# Fitting an antibody to a charged loop of WhiE I

The site on Streptomyces WhiE I posed a problem of mixed chemistry: a binder had to accommodate a loop bearing arginine, lysine and prolines, a leucine-rich patch beside it, and the partly polar end of a helix.

Target: MQRYAITFRVRPGTEEAVKELLMSYRPPKLHAADGTRLLGGSVFMKDGQIVRMIEIDGTLDGLIEHLSQDASIQEVERRLDEYLVEEDRRAADTPDGARAFFRRALMEHVTTRRAPDRAAAADGASS

Starting antibody Fv: VH: EVQLVESGGGLMRPGGSLKLSCAASGFDIYEDWMSWVRQTPEKRLEWVAYIIAKTNKTYYADTEKGRFTISRDNAKNTLYLQLSSLKIEDTAMYYCVRMDNWEFAFRYWGQGTSVTVSS VL: DIKMTQSPSSMYASLGERVTFTCKASQDVDDDVSWFQQRPGKSPKTLIYRSDELADGVPSRFSGSGSGQDYSLTISSLEYEDMGVYFCLQMYDTPFTFGGGTKLELK

Modelled complex:
């Protein structure tokens, strides 16, 4: 399982409209063309700074390509441009512009810690 | 465990009004998309309305817009459907449905509450 | 509005048979098709979402497939408990619309 996150900032006073937008869209298709699977995601906001995290099974390049061409994600990103601070706006409303935005906004993955699978642990203990 | 329990159905005359309730347990109704779906006496399923998680944003099946209103009370963990200006064709079993925002699907269905409109 | 057409309206099958239900959309619905089972006197139960994703707790003998306008639900080996009516639903665009259903009866 891989986790990736992007971060970007919205203008002061637009926070509630942005929350509504990010909660209201149809999620992207769950399978990318290269076989990458989308497994889950979260969105966080503090003081106009947004973090979008996504979990996948596959590749980063597969994820970026998939999101850049997904119709629902394209619509959300087009509407989001109204709220982004100037330096976070896309250079172009195209798949190339979306890919460039994603790579610029990509966060470094520092670490992940997870509890063990409880069902598997129970089986091992009973053996 | 998720439970959805509808209530408030009954026998009505055309032009009447009725408020359906759906008491939810096992999850926070505010955190998920919620929907109403009805099943006619001919057994056809018809989507009625949904309300988006963490918002007051609502969507309705096309015709007769303004006759029905979906809402929720987060403190009571309860979804509502206000039916107004009832017509005979509104006769149906009304189901409360929890939509999952990842699956984008009608995931959990209540048992339904029956509405009959006849003159 | 997007029309979802299910045919036939009913079918008969024997235990252990492979059964396939079909659903045709009046336009491309981008794999946003769900399948439901309704047993007599019960609420609908979700089997498949997003055309081919198996809902949690649904037996693996159920599977979904399709793309564009053409979708199907398959039971690999029919069991007695599978009797009921099967509905498809598109969630691509509002109003969300159901197919008319296909009733499955034991031969």

Residues are numbered sequentially along each chain, not by an antibody convention. All structures, and the effect of every mutation, were inferred computationally rather than measured. Each variant was built on the working design, the best so far, and compared with it.

## CDR-H2 and CDR-L2

Heavy-chain I52L changed an isoleucine resting against Ser24 of the target helix. It was predicted to be harmless, but was not kept. Leucine held the same contact, suggesting that the branching mattered little.

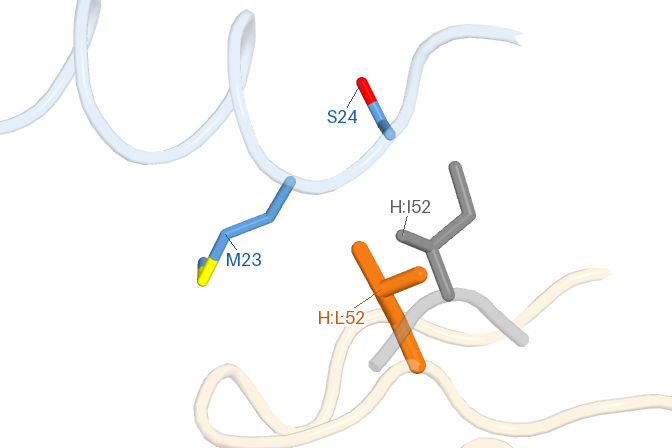
Heavy-chain I52L by target Met23 and Ser24, with the old side chain gray, the new one orange and the target's residues blue. Dashes in these pictures mark polar contacts in a single prediction; the description keeps to bonds found in a majority of the models.

Light-chain E53R reversed the charge of a glutamate that touched target Leu30 and hydrogen-bonded to His31. Predicted affinity decreased, and the mutation was dropped. Arginine touched His31 without the hydrogen bond and lay near target Arg37, which probably repelled it. Elsewhere, light-chain Asp31 gained a salt bridge to target Lys29, while light-chain Asp30 lost its bridge to Arg26.

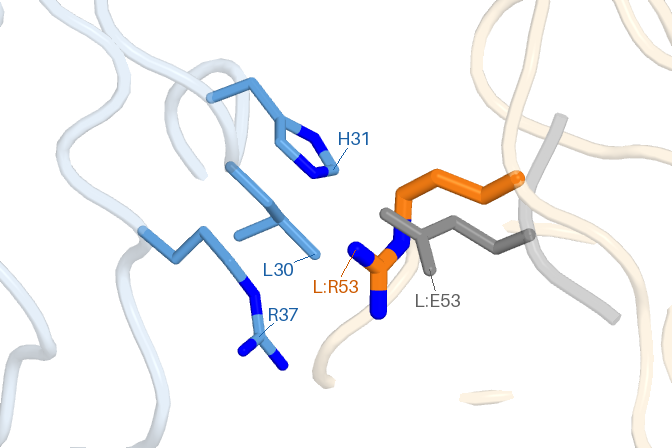
Light-chain E53R with target Leu30, His31 and Arg37.

## Around target Arg26

Heavy-chain F104Y added a hydroxyl to the CDR-H3 ring lying against target Arg26 and Pro27. This variant outperformed in silico and became the working design. Tyrosine kept both contacts, and heavy-chain Ile52 now reached target Met23. A more polar ring may suit the arginine, although no new hydrogen bond appeared to explain the gain.

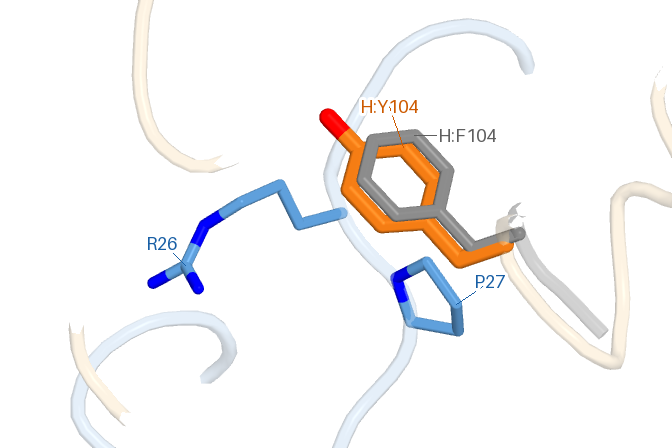
Heavy-chain F104Y with target Arg26 and Pro27.

Heavy-chain Y104Q + light-chain Y92W replaced two tyrosines that touched target Arg26, the first also covering Pro27. The pair was predicted to impair binding severely and was discarded. Trp92 still met the arginine, but Gln104 reached only the proline. Losing the ring at 104 was a plausible cause, though neither mutation was tested alone.

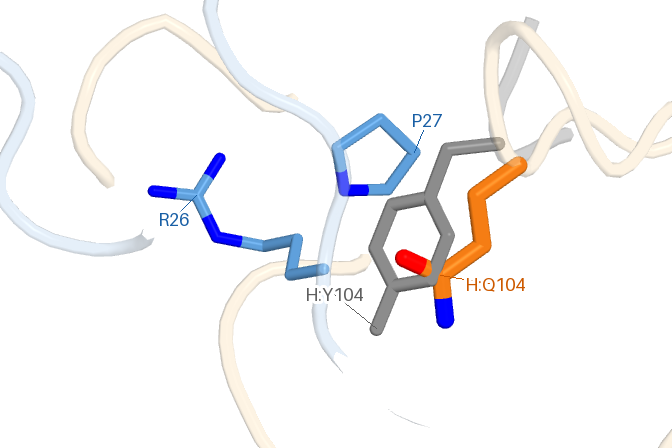
Heavy-chain Y104Q with target Arg26 and Pro27.

Light-chain D30W put an indole in place of the aspartate bridging target Arg26 and Lys29. It was predicted to be harmful and was set aside. Tryptophan touched target Ala71 instead, apparently a poor exchange for two salt bridges.

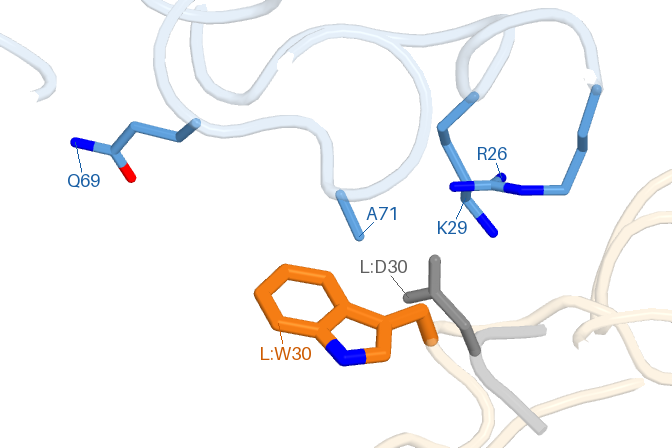
Light-chain D30W with target Arg26, Lys29, Gln69 and Ala71.

Light-chain Y92M removed the CDR-L3 ring beside target Arg26. Predicted affinity was essentially unchanged, so tyrosine stayed. Methionine only grazed the arginine, implying that this contact contributed little.

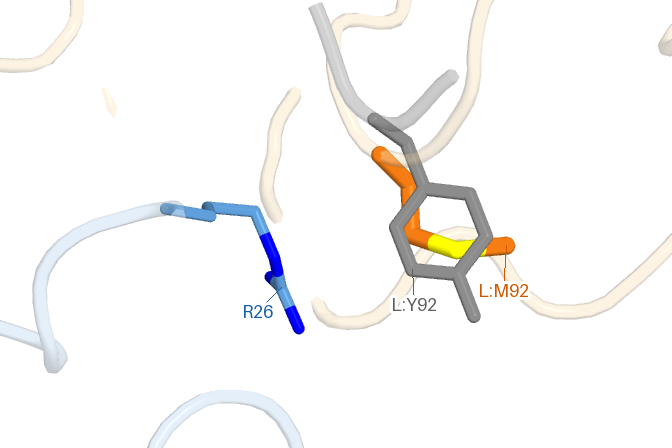
Light-chain Y92M beside target Arg26.

## The helix and the basic loop

The next variant combined heavy-chain W33L + A53I with light-chain D31E + E53I. On the heavy chain, Trp33 had rested against target Ser24 and Ala53 had brushed Met23; on the light chain, Asp31 had paired with Lys29, and Glu53 had met Leu30 and His31. It underperformed badly in silico and was rejected. Glu31 kept the salt bridge, but light-chain Ile53 lost the His31 hydrogen bond, and heavy-chain Ile53 found no stable partner. Heavy-chain Leu33 and Ile52 both lost Ser24. A looser fit at the helix and the missing hydrogen bond may each have contributed.

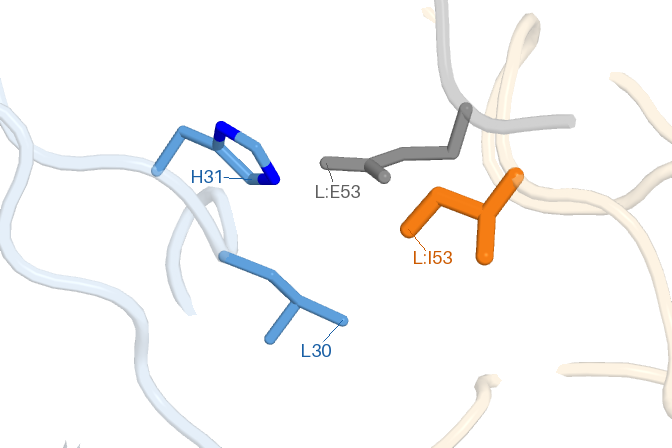
Light-chain E53I with target Leu30 and His31.

Light-chain A55L + Y92F enlarged an alanine with no lasting target contact and took the hydroxyl from the ring touching target Arg26. The pair was predicted to be harmless and was not adopted. Leu55 stayed clear of the target and Phe92 kept the contact, so the hydroxyl seemed dispensable.

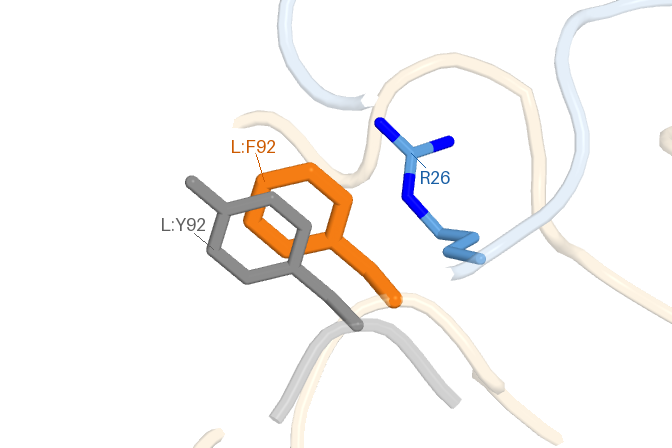
Light-chain Y92F beside target Arg26.

Light-chain D31E, now alone, lengthened an acid salt-bridged to target Lys29. Predicted affinity hardly moved, and aspartate remained. Glutamate made only glancing contact with the lysine, suggesting that this bridge was optional and that D31E alone did not explain the earlier four-mutation loss.

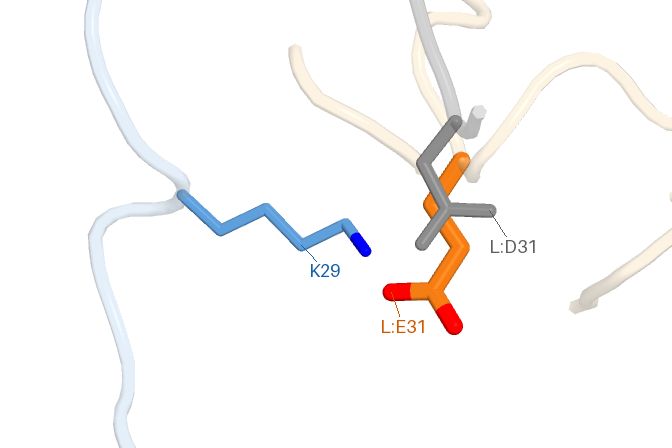
Light-chain D31E beside target Lys29.

Heavy-chain Y104K + light-chain R50I altered both the ring over target Arg26 and Pro27 and an arginine hydrogen-bonded to the backbone of Pro27 and Pro28. Predicted affinity fell sharply, and neither was kept. The complex could not be modelled reliably, leaving no contacts to interpret. On chemical grounds, lysine would bring positive charge toward Arg26, and isoleucine cannot donate side-chain hydrogen bonds.

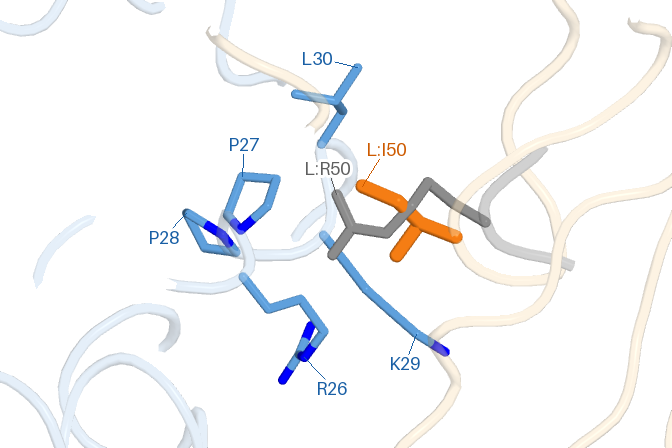
Light-chain R50I with the target loop from Arg26 to Leu30.

## The leucine patch

Heavy-chain N56S + W102F + E103I came with light-chain E53D. Trp102 had covered target Leu30, Leu38, Leu39 and Gly40, Asn56 and Glu103 had no persistent contacts, and Glu53 had met Leu30 and His31. The combination was predicted to improve binding, and all four mutations entered the working design. Phe102 covered the same patch, Ile103 added contact with Leu30, and Ser56 stayed off the target. Asp53 gave up Leu30 but kept the His31 hydrogen bond. Better nonpolar coverage of Leu30 was a reasonable explanation, though no single mutation could be credited.

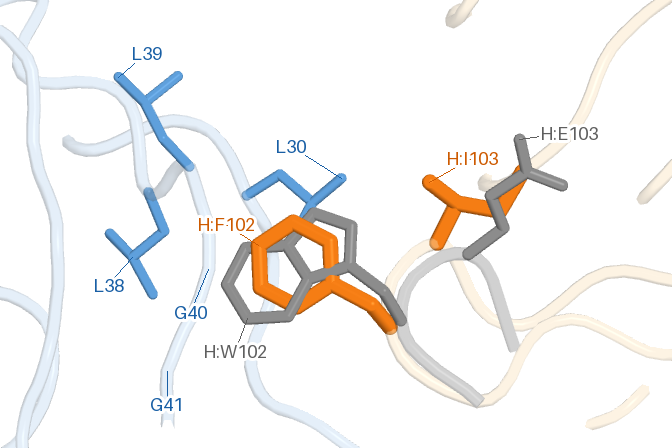
Heavy-chain W102F + E103I with target Leu30, Leu38, Leu39, Gly40 and Gly41.

Heavy-chain F102H + light-chain R50E changed the ring on that patch and the arginine that bonded to the target's proline backbone while lying near Arg26. This was predicted to be very harmful, and the working design stood. His102 kept the patch contacts and hydrogen-bonded to the Leu38 backbone. Glu50 moved to Lys29 and Leu30, bonding to the latter's backbone, while heavy-chain Ile103 lost Leu30 and Trp33 shifted off Ser24. The new bonds probably could not repay burying a polar ring and losing the arginine's hold on the loop.

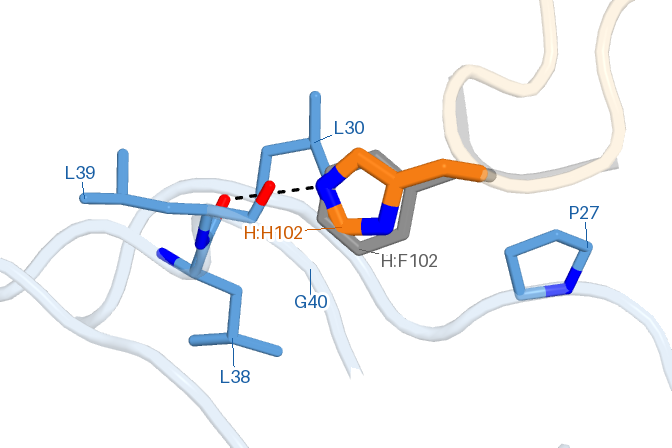
Heavy-chain F102H with target Pro27, Leu30, Leu38, Leu39 and Gly40.

## From the helix end to His31

Heavy-chain T55P + Y59D + N101Y was joined by light-chain D31S. Thr55 had contacted target Met23, Tyr59 and Asn101 had skimmed Ser24 and Pro27 respectively, and Asp31 had paired with Lys29. The variant underperformed in silico and was dropped. Pro55 kept Met23, and Tyr101 lay against Tyr25 and Pro27, hydrogen-bonding to the Tyr25 backbone. However, Asp59 had no stable contact and Ser31 formed no salt bridge. Those losses, or strain from proline, may have outweighed the gains.

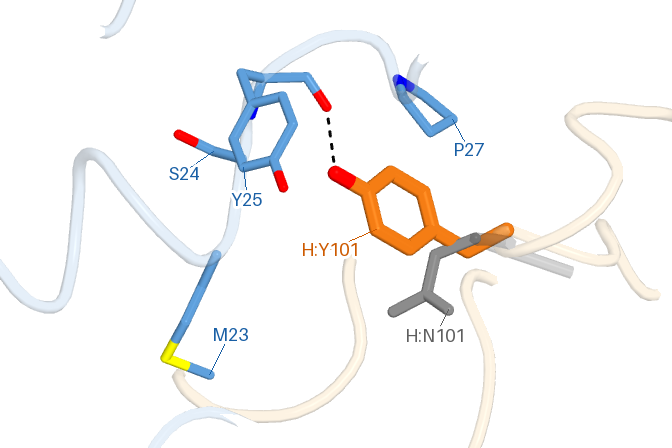
Heavy-chain N101Y with target Met23, Ser24, Tyr25 and Pro27.

Heavy-chain T55G + N101P revisited the threonine against target Met23 and the asparagine at the edge of Pro27. The pair was predicted to be helpful and became the working design. Gly55 lost steady contact and Pro101 still only skimmed Pro27, so contacts did not explain the gain. Glycine may have eased a CDR-H2 turn, or proline may have stiffened CDR-H3.

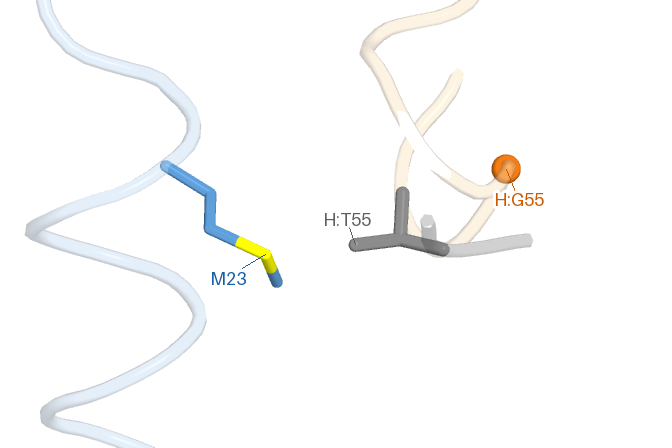
Heavy-chain T55G beside target Met23.

Heavy-chain K54R + light-chain D93K replaced a lysine grazing target Met23 and an aspartate without a steady target partner. Predicted affinity stayed about level, and neither was retained. Arg54 met Met23 more fully and Lys93 made no lasting contact; both positions seemed peripheral.

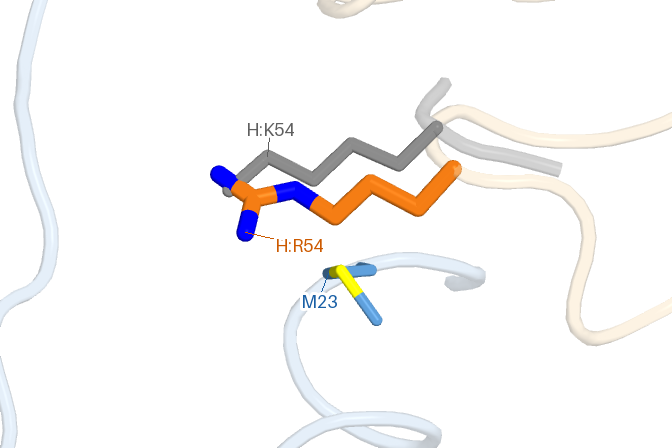
Heavy-chain K54R beside target Met23.

Heavy-chain Y104T accompanied light-chain D31N + R50Y + D53E. Tyr104 had covered target Arg26 and Pro27, Asp31 had bridged to Lys29, Arg50 had held the proline backbone and touched Lys29, and Asp53 had bonded to His31. Predicted affinity decreased steeply, and the variant was discarded. Glu53 kept His31 and gained a salt bridge to Arg37, but Thr104 merely brushed Pro27, Asn31 disengaged, and Tyr50 met Lys29 and Leu30 without the backbone bonds. Weakening several holds on one loop probably outweighed the new bridge.

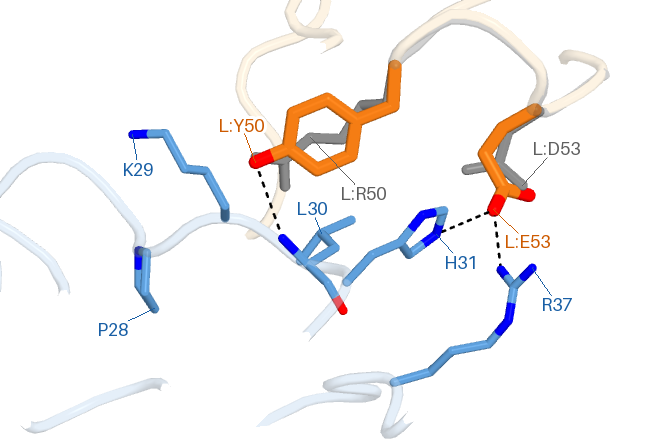
Light-chain R50Y + D53E with target Pro28, Lys29, Leu30, His31 and Arg37, the old binder laid onto the new pose.

## What the site asks of a binder

The best design carried heavy-chain T55G + N56S + N101P + W102F + E103I + F104Y and light-chain E53D. It far outperformed the start in silico, with a confidently predicted interface.

Final design: VH: EVQLVESGGGLMRPGGSLKLSCAASGFDIYEDWMSWVRQTPEKRLEWVAYIIAKGSKTYYADTEKGRFTISRDNAKNTLYLQLSSLKIEDTAMYYCVRMDPFIYAFRYWGQGTSVTVSS VL: DIKMTQSPSSMYASLGERVTFTCKASQDVDDDVSWFQQRPGKSPKTLIYRSDDLADGVPSRFSGSGSGQDYSLTISSLEYEDMGVYFCLQMYDTPFTFGGGTKLELK

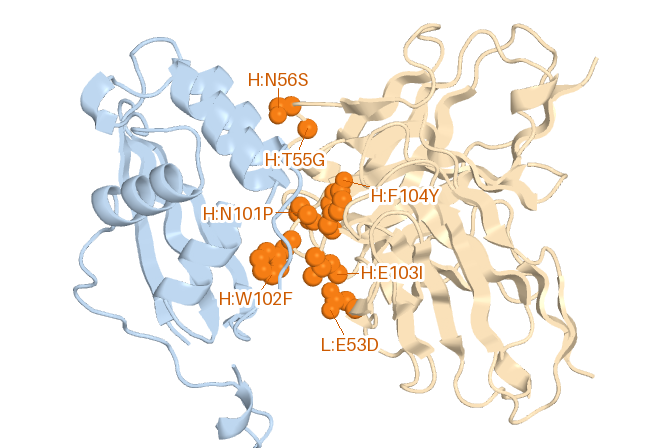
The final complex, target pale blue and binder pale orange, with side chains that differ from the start as orange spheres.

The predictions favored a nonpolar CDR-H3: Phe102 over target Leu30 and Leu38 to Gly40, Ile103 against Leu30, and tyrosine at 104 over Arg26 and Pro27. Heavy-chain Trp33 and an aliphatic residue at 52 covered the helix end, with Lys57 pairing with target Glu20. Glycine at heavy-chain 55 and proline at 101 were favored as a pair.

On the light chain, the predictions favored acids facing the basic loop: Asp30 for target Arg26 and Lys29, supported by Asp31 and Asp32, and an acid at 53 for His31. Arg50 was the exception, holding the proline backbone despite the nearby positive charge. Light-chain 92 accepted methionine or phenylalanine.

The changes to avoid were trading light-chain Asp30 for bulk and putting positive charge at light-chain 53. Every variant that removed light-chain Arg50 or the ring at heavy-chain 104, or made heavy-chain 102 polar, was also predicted to bind far more weakly, though each carried other mutations too.